# Variants of a minibinder against the Rossmann domain of ketol-acid reductoisomerase

A leucine projecting from a target helix marked the site examined here, with several side chains of the starting binder gathered around it. The target was the N-terminal Rossmann domain of ketol-acid reductoisomerase (NADP(+)) from Alicyclobacillus acidocaldarius subsp. acidocaldarius, and the binder was a helical protein of 66 residues. All structures and outcomes described here were model predictions, not experimental measurements.

Target sequence: EKIYYDADISIQPLADKRIAVIGYGSQGHAHAQNLRDSGFDVVIGLRPGSSWAKAEADGFRVMAVGEAVEESDVIMILLPDERQPAVYEREIRPYLTAGKALAFAHGFNIHFSQIQPPKDVDVFMVAPKGPGHLVRRVYEAGGGVPALIAVHQDASGQAKDLALAYARGIGAGRAGILTT

Starting binder sequence: EYSEEDKKELRAYRGIIEEMLRMNPDALPPSVGSLRIISKLAGEDEEEFEEDLKKLREELERIKRQ

This is the structural model for those sequences.
């Protein structure tokens, strides 16, 4: 296995792409805020509720889940694992066209086939090794929390490069990014 | 401001980073910033951290010579 640091990672695979963060809880706010502070284009996909107002107050463009997927290239699902399959089928899958990437912070739904993505999209995991509030706070202070990445499906030939760029974007390259 | 649980988590991150450095000893320079920040947020003594860092650097040099 190899460990990657910021200097090992090109941001170019992700630099001109829009990232939809689906969910704005502990991990969701940390990913979104770290990615934005790293210079990436981030939108938030949510259903109506209190998280919507919080994400807007934090300065994000917020929209319905399907709209976020439709206009974005990389879709990071940061909903509770038990909610992910239903939201995926109803609000994500219809807009998940060829060339997009689907990403998770945990492998459960992919590993146990609760979500079965189309074969023409990339699928990868970026899993920081800590709770979201510390992923955010350590990043703000200038450091990083280590993360694990894994590629489940590489339709584009770039899935690993996208996962690495994403992990760098949330700060993990400051501490170490472990591959599979 | 950080809870004891948060400090415990931060100390665990420090341990994870140190273990990854043992697998890749040349990566200490890019890792020092995160180690220092994590130690500071965990409320650890600054002089003690600098002494720990010196010991870590010596350990990593020994590993490189293997």
């Amino acid at each position: 296995e190899k460990i990657y640091y910021d200097a090992d990672i090109s941001i170019q695979p992700l630099a001109d792409k829009r990232i939809a963060v689906i969910g704005y809880g502990s991990q969701g706010h940390a990913h979104a805020q770290n990615l934005r502070d790293s210079g990436f284009d981030v939108v938030i996909g949510l259903r109506p509720g209190s998280s919507w107002a919080k994400a807007e107050a934090d300065g994000f463009r917020v929209m319905a889940v399907g709209e976020a997927v439709e206009e974005s290239d990389v879709i990071m699902i940061l909903l509770p694992d038990e909610r992910q399959p239903a939201v995926y089928e109803r609000e994500i899958r219809p807009y998940l066209t060829a060339g997009k990437a689907l990403a998770f912070a945990h492998g459960f739904n992919i590993h146990f086939s609760q979500i079965q993505p189309p074969k023409d999209v990339d699928v990868f995991m970026v899993a920081p090794k800590g709770p979201g509030h510390l992923v955010r706070r350590v990043y703000e202070a200038g450091g990083g929390v280590p993360a694990l990445i894994a590629v489940h499906q590489d339709a584009s030939g770039q899935a690993k490069d996208l996962a690495l760029a994403y992990a760098r974007g949330i700060g993990a390259g400051r501490a170490g990014i472990l591959t599979t | 401001e950080y809870s004891e649980e948060d400090k415990k988590e931060l100390r665990a991150y420090r341990g994870i980073i140190e273990e990854m450095l043992r697998m890749n000893p040349d990566a200490l320079p890019p890792s020092v910033g995160s180690l220092r920040i994590i130690s500071k947020l965990a409320g650890e003594d600054e002089e003690e951290f600098e002494e720990d860092l010196k010991k870590l650097r010596e350990e990593l040099e020994r590993i490189k010579r293997q």

Each mutant was made from the best design so far and compared with it. Mutations always refer to the binder.

## 1. Y2D/I17W

Y2, in the binder's N-terminal loop, lay against target L134 and hydrogen-bonded to R137, while I17 on helix 1 touched target P146 and A175. With Y2D/I17W, the binder was predicted to bind far more loosely. No reliable pose emerged. Tryptophan may have crowded the interface, although the loss of the Y2 ring could also have contributed.

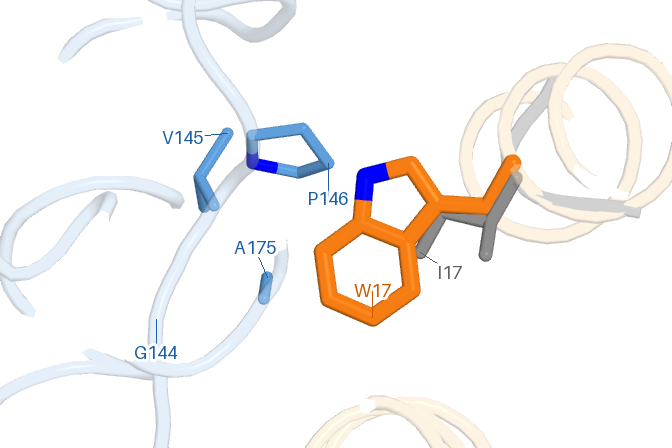
I17W near target V145, P146 and A175, with the old binder overlaid on the new pose (old side chain gray, new orange, target residues blue). In every panel, a dashed line is a polar contact in that particular model; the text goes by what most predictions agree on, which may be fewer bonds.

## 2. A27G/P30H

A27 and P30 on helix 2 both rested on target Y5. Predicted affinity after A27G/P30H stood far above that of the starting design, and both mutations were carried forward. H30 kept the contact with Y5, which G27 only grazed. Binder N24 and S31 gained contacts with target I3 and A175, respectively, while binder Y2 lost its hydrogen bond. Ring-to-ring packing or reduced bulk at position 27 may have let the helix settle closer.

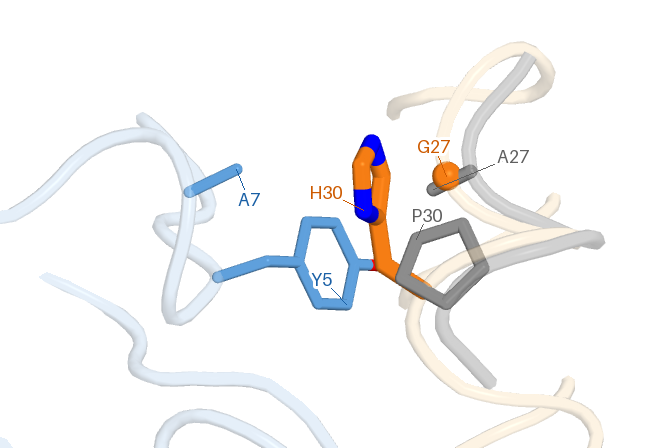
P30H and A27G beside target Y5 and A7.

## 3. E1W/E9D/I16Y

Binder E1 only brushed target R137; on helix 1, E9 touched target L134 and I16 touched P146. E1W/E9D/I16Y left the modelled binding far weaker. W1 found no lasting partner, D9 stayed on L134, and Y16 reached target K129 as well as P146. Binder Y2 and L10 both lost contact with L134, suggesting that the larger ring had shifted helix 1.

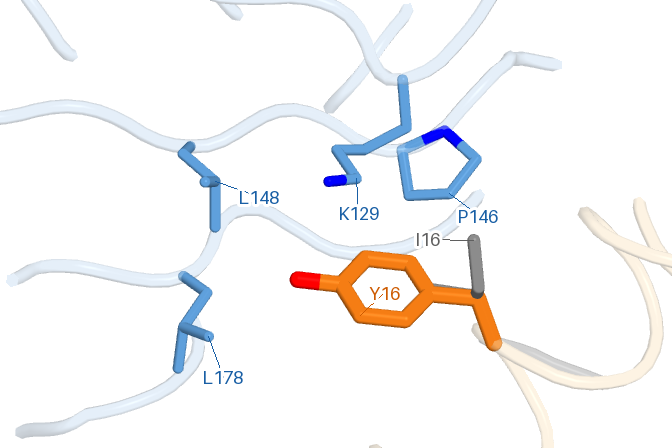
I16Y among target K129, P146, L148 and L178.

## 4. Y13K/G27M/S31Y

Y13 on helix 1 covered target G130, L134 and V145; on helix 2, G27 grazed target Y5 and S31 met A175. Predicted binding after Y13K/G27M/S31Y was greatly reduced, and the binder could not be placed with confidence. A charge on a nonpolar patch and added bulk along helix 2 were both plausible causes.

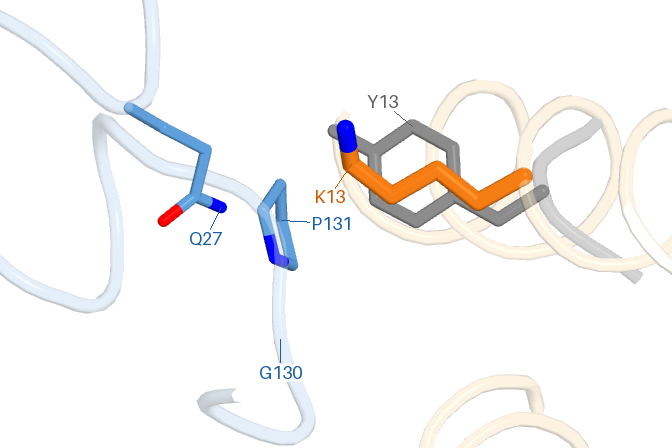
Y13K with target Q27, G130 and P131, the old binder overlaid on the new pose.

## 5. E1Y/Y13W

Binder E1 lay at the fringe of target R137, and Y13 on the G130, L134 and V145 patch. Under E1Y/Y13W, the computed interface became weaker. Y1 made no stable contact. W13 added target K129, P131 and P146, including a hydrogen bond to the K129 backbone, while binder I38 lost target V138. The largely richer contacts did not explain the decline.

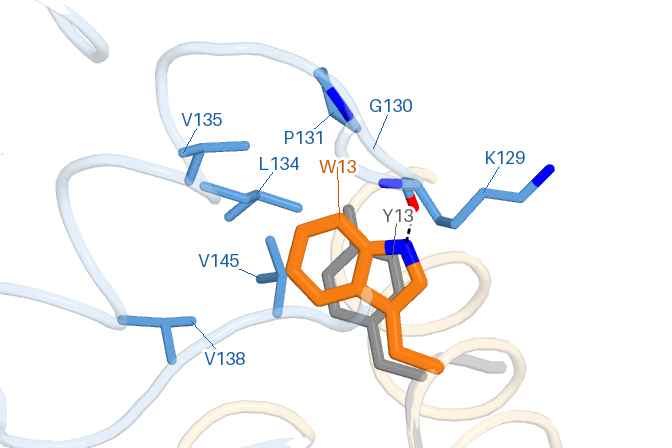
Y13W among target K129, G130, P131, L134 and V145.

## 6. D6E/M20R/M23R

Along helix 1, D6 hydrogen-bonded to target H133 and touched L134, M20 lay against target I3, P146 and G176, and M23 also met I3. The D6E/M20R/M23R mutant was predicted to bind far more loosely and had no dependable pose. Two arginines probably suited this nonpolar surface poorly, since burying a charge strips it of water.

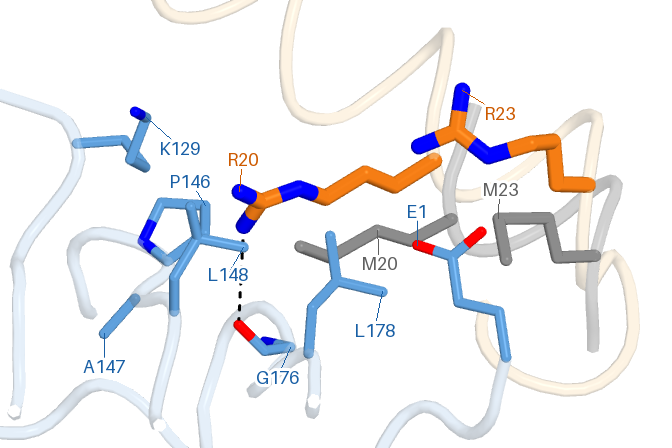
M20R and M23R near target E1, P146, G176 and L178.

## 7. Y2F/K40L/L41F

Binder Y2 touched target L134 and R137; on helix 2, K40 had no regular partner and L41 rested on target V138. Predicted affinity after Y2F/K40L/L41F stood above that of the best design so far, and all three mutations were kept. F2 retained both contacts, L40 stayed off the interface, and F41 spanned target V138 and A141. This wider nonpolar coverage may have helped, although no mutation was tested alone.

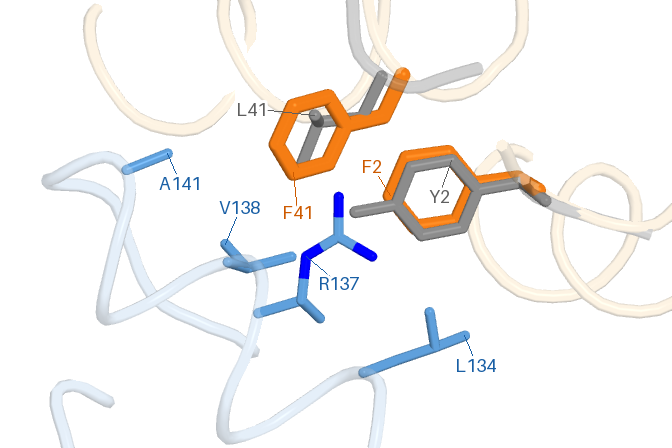
L41F and Y2F with target L134, R137, V138 and A141.

## 8. H30E/S34L

On helix 2, H30 lay against target Y5, while S34 touched target A175 and hydrogen-bonded to the backbone of G144 and R174. H30E/S34L was expected to leave the binder far less tightly bound. The pose was uncertain, but leucine could not have replaced the hydroxyl's hydrogen bonds, and glutamate offered Y5 no ring.

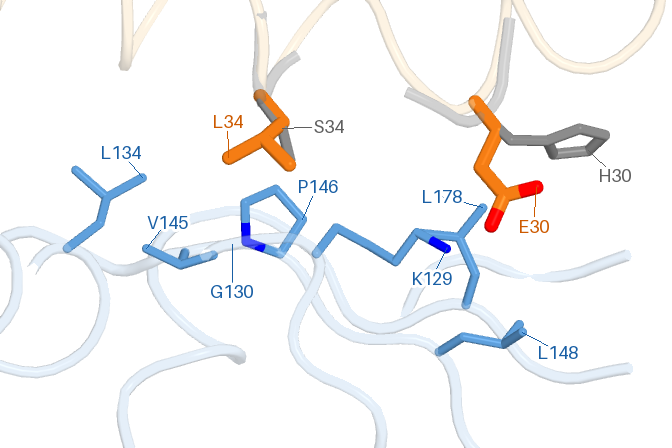
S34L and H30E with target K129, L134, V145 and P146, the old binder overlaid on the new pose.

## 9. Y13Q/N24M/I38Q

Binder Y13 now touched target K129 as well as G130, L134 and V145. N24, in the loop between the helices, skimmed target I3 and Y5, and I38 on helix 2 met target V138. Computed binding after Y13Q/N24M/I38Q fell sharply, with no trustworthy pose. Making two packing residues more polar was the likely cost.

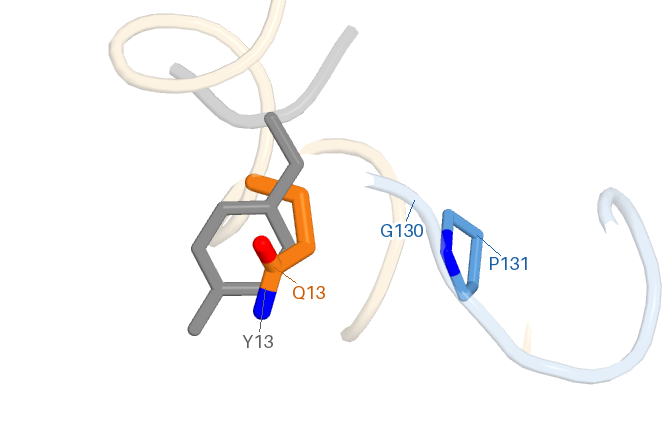
Y13Q near target G130 and P131, the old binder overlaid on the new pose.

## 10. D6H/Y13L/M23Y

On helix 1, D6 hydrogen-bonded to target H133, Y13 covered the patch around target L134, and M23 touched target I3. Under D6H/Y13L/M23Y, the predicted interface became neither stronger nor weaker, and the mutant was not adopted. H6 touched H133 without the hydrogen bond, L13 kept L134 and V145, and Y23 scarcely reached I3. Apparently neither that bond nor a ring at position 13 was essential.

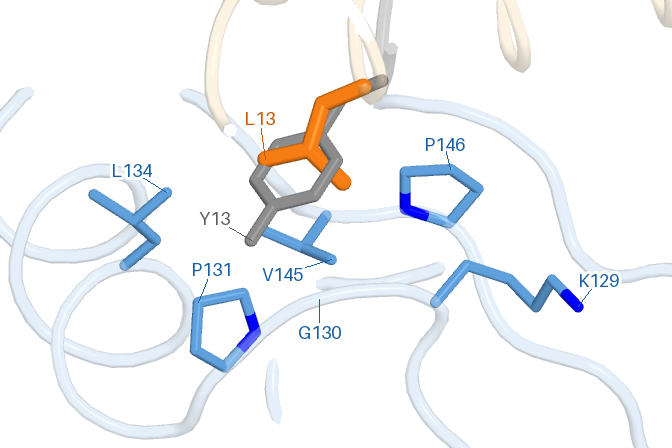
Y13L among target G130, L134, V145 and P146.

## 11. D6S/N24F/H30M

Binder D6 engaged target H133 and L134, N24 lightly touched target I3 and Y5, and H30 leaned on Y5. With D6S/N24F/H30M, the binder was modelled as binding far more loosely. Its placement was unreliable, so loss of the histidine ring remained only one possible cause.

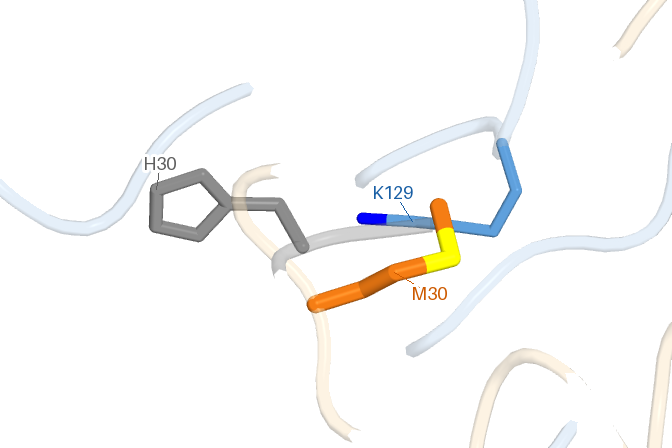
H30M near target K129, the old binder overlaid on the new pose.

## 12. D6V/M20D/S34Q

Binder D6 and S34 hydrogen-bonded to target H133 and the target backbone, respectively, and M20 sat against target I3, P146 and G176. Predicted affinity after D6V/M20D/S34Q stood far below that of the best design so far. No pose was convincing. A carboxylate on a nonpolar surface, or a side chain too long for the serine's place, could have been responsible.

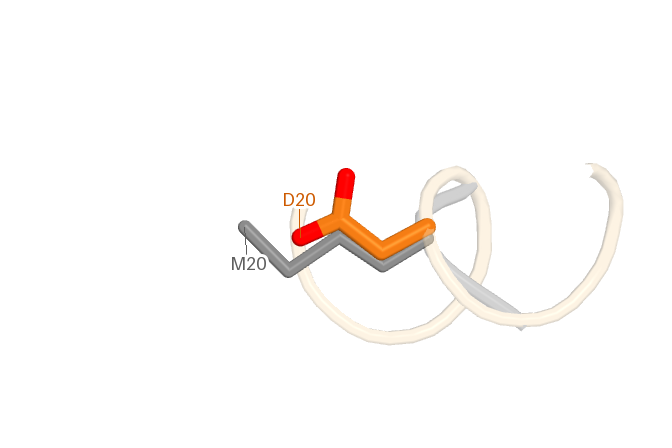
M20D, with the old binder overlaid on the new pose and no target residue close enough to draw.

## 13. F2Y/S34N

Binder F2 lay on target L134 and R137, and S34 bridged the backbone of target G144 and R174. F2Y/S34N left the predicted binding far weaker. Y2 kept the same partners. N34 pressed against target G143, G144, R174 and A175 but hydrogen-bonded only to G144. Because earlier designs had accommodated Y2, the broken bridge seemed the likelier cause.

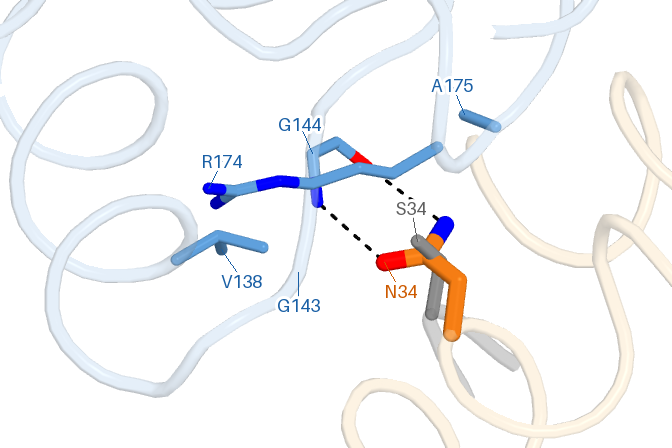
S34N beside target G143, G144, R174 and A175.

## 14. Y13W/M20Q/F41Y

Binder Y13 occupied the patch around target L134, M20 touched target I3, P146 and G176, and F41 covered target V138 and A141. Predicted binding after Y13W/M20Q/F41Y was essentially unchanged, and the mutations were not retained. W13 again bonded to the target K129 backbone, and Y41 added target R137. Q20 kept I3 and hydrogen-bonded to the target A175 backbone, which perhaps offset its lost packing.

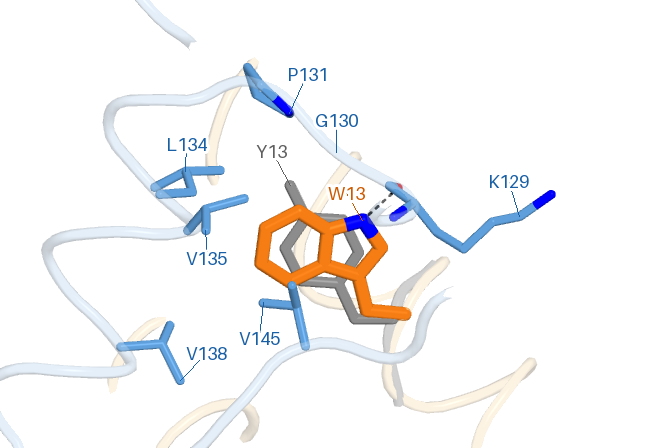
Y13W with target K129, P131, L134, V138 and V145.

## 15. Y13I/N24M/I37S

Binder Y13 contacted target K129, G130, L134 and V145, N24 skimmed target I3 and Y5, and I37 on helix 2 touched target A141 and G142. Under Y13I/N24M/I37S, the modelled interface became slightly stronger, and all three were carried forward. I13 exchanged K129 for target P146, M24 settled onto I3 and Y5, and S37 made only glancing contact. Better nonpolar packing may have narrowly outweighed the loss at position 37.

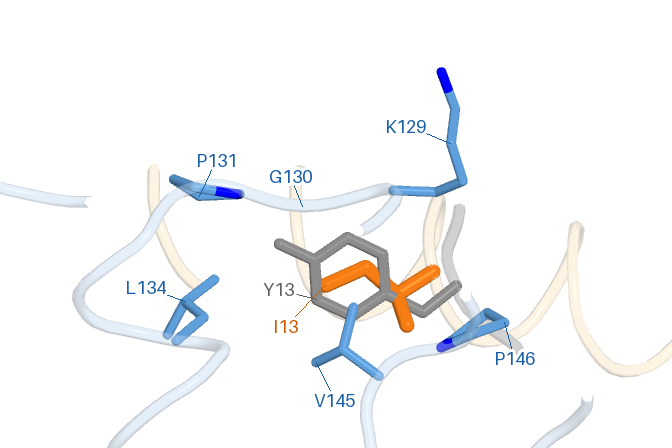
Y13I among target G130, L134, V145 and P146.

## 16. M20L/G27M/S34Y

Binder M20 met target I3, P146 and G176, G27 grazed target Y5, and S34 held its two backbone hydrogen bonds. The M20L/G27M/S34Y mutant was predicted to bind far more loosely. L20 lost P146, and M27 rested on Y5. Y34 reached target V138 and kept the G144 bond but lost that to R174. Binder L10 also left target L134, suggesting that bulk on helix 2 had disturbed the wider fit.

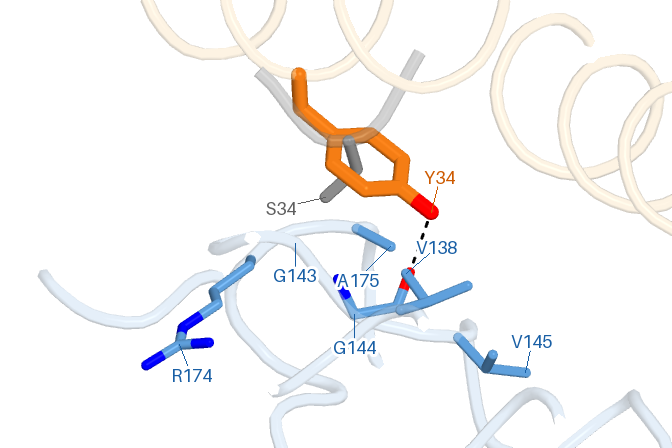
S34Y among target V138, G143, G144, R174 and A175.

## 17. G27E/H30W/F41R

On helix 2, G27 and H30 adjoined target Y5, and F41 covered target V138 and A141. Computed affinity after G27E/H30W/F41R stood far below that of the best design so far. Without a reliable pose, crowding at Y5 could not be distinguished from the cost of a charge beside V138.

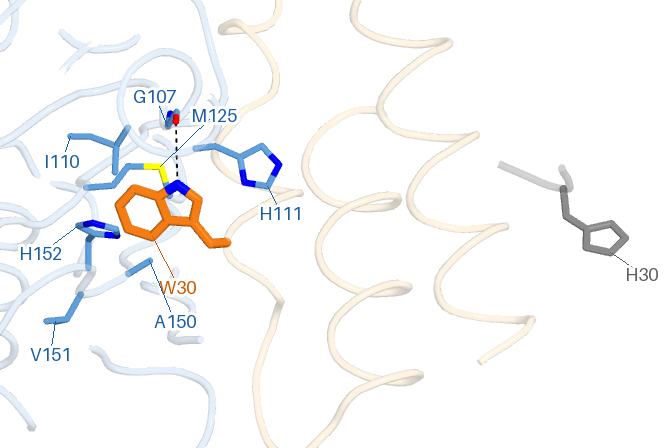
H30W with target I110, H111, M125 and H152, the old binder overlaid on the new pose.

## 18. F2Y/L10F

Binder F2 touched target L134 and R137, and L10 on helix 1 also met L134. F2Y/L10F was expected to leave binding far weaker, and the pose was poorly defined. Phenylalanine may have been too bulky at position 10, although an effect of the restored hydroxyl at position 2 could not be excluded.

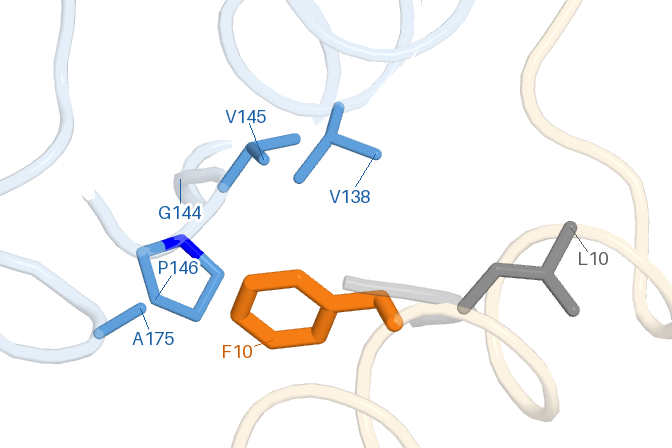
L10F with target V138, V145, P146 and A175, the old binder overlaid on the new pose.

## 19. F2E/G27V

Binder F2 rested on target L134 and R137, while G27 hardly reached target Y5. Predicted binding after F2E/G27V was reduced. E2 formed a salt bridge with R137 and V27 contacted Y5, but binder positions 2 and 13 lost L134, and M24 lost Y5. The ion pair probably did not repay the lost nonpolar packing.

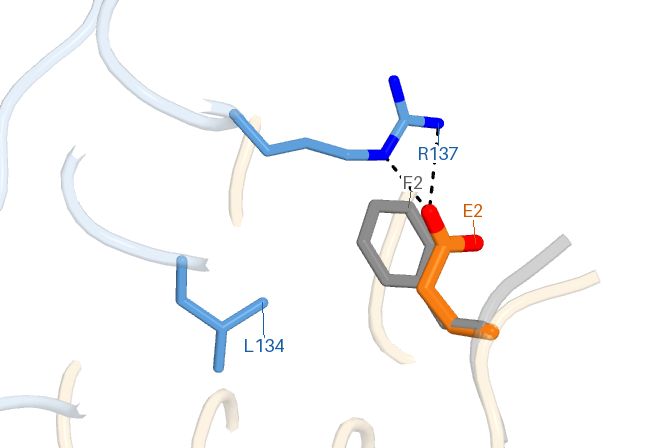
F2E beside target L134 and R137.

## The final design and the preferences of the target

Mutant 15 was the best design overall, with predicted binding far stronger than at the start. It carried Y2F/Y13I/N24M/A27G/P30H/I37S/K40L/L41F, and its interface was modelled with confidence.

Final binder sequence: EFSEEDKKELRAIRGIIEEMLRMMPDGLPHSVGSLRSISLFAGEDEEEFEEDLKKLREELERIKRQ

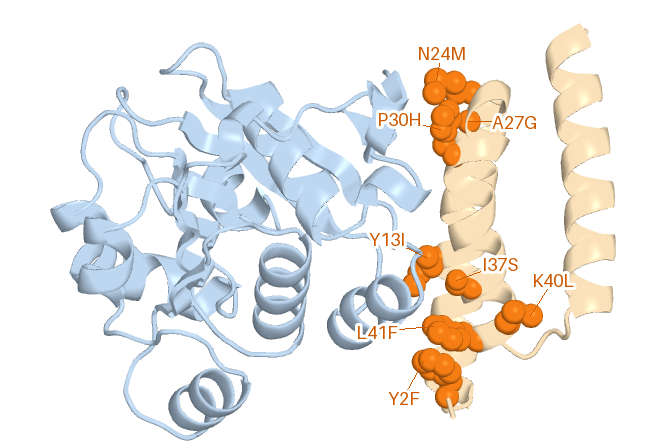
The final complex, with the target pale blue, the binder pale orange and side chains differing from the start as orange spheres.

Because mutations always came in groups, preferences at single positions remained inferences. The predictions favored a mostly nonpolar binder face: F2, L10 and I13 around target L134; I16, I17 and M20 around target P146; M23 and M24 on target I3; and I38 and F41 on target V138. Position 13 accepted several hydrophobic shapes, and position 20 tolerated neutral glutamine in one combination.

On helix 2, the predictions favored glycine at 27 and histidine at 30 beside target Y5, together with a small hydroxyl at 34 to bridge the backbone of target G144 and R174. Every mutant that replaced S34 fared far worse, whereas the hydrogen bond from binder D6 and the packing of I37 appeared dispensable. The predictions disfavored charges at binder positions 13, 20 and 41, large rings at 10, 16 and 17, and added bulk at 27 and 34, even where the larger side chain made new contacts.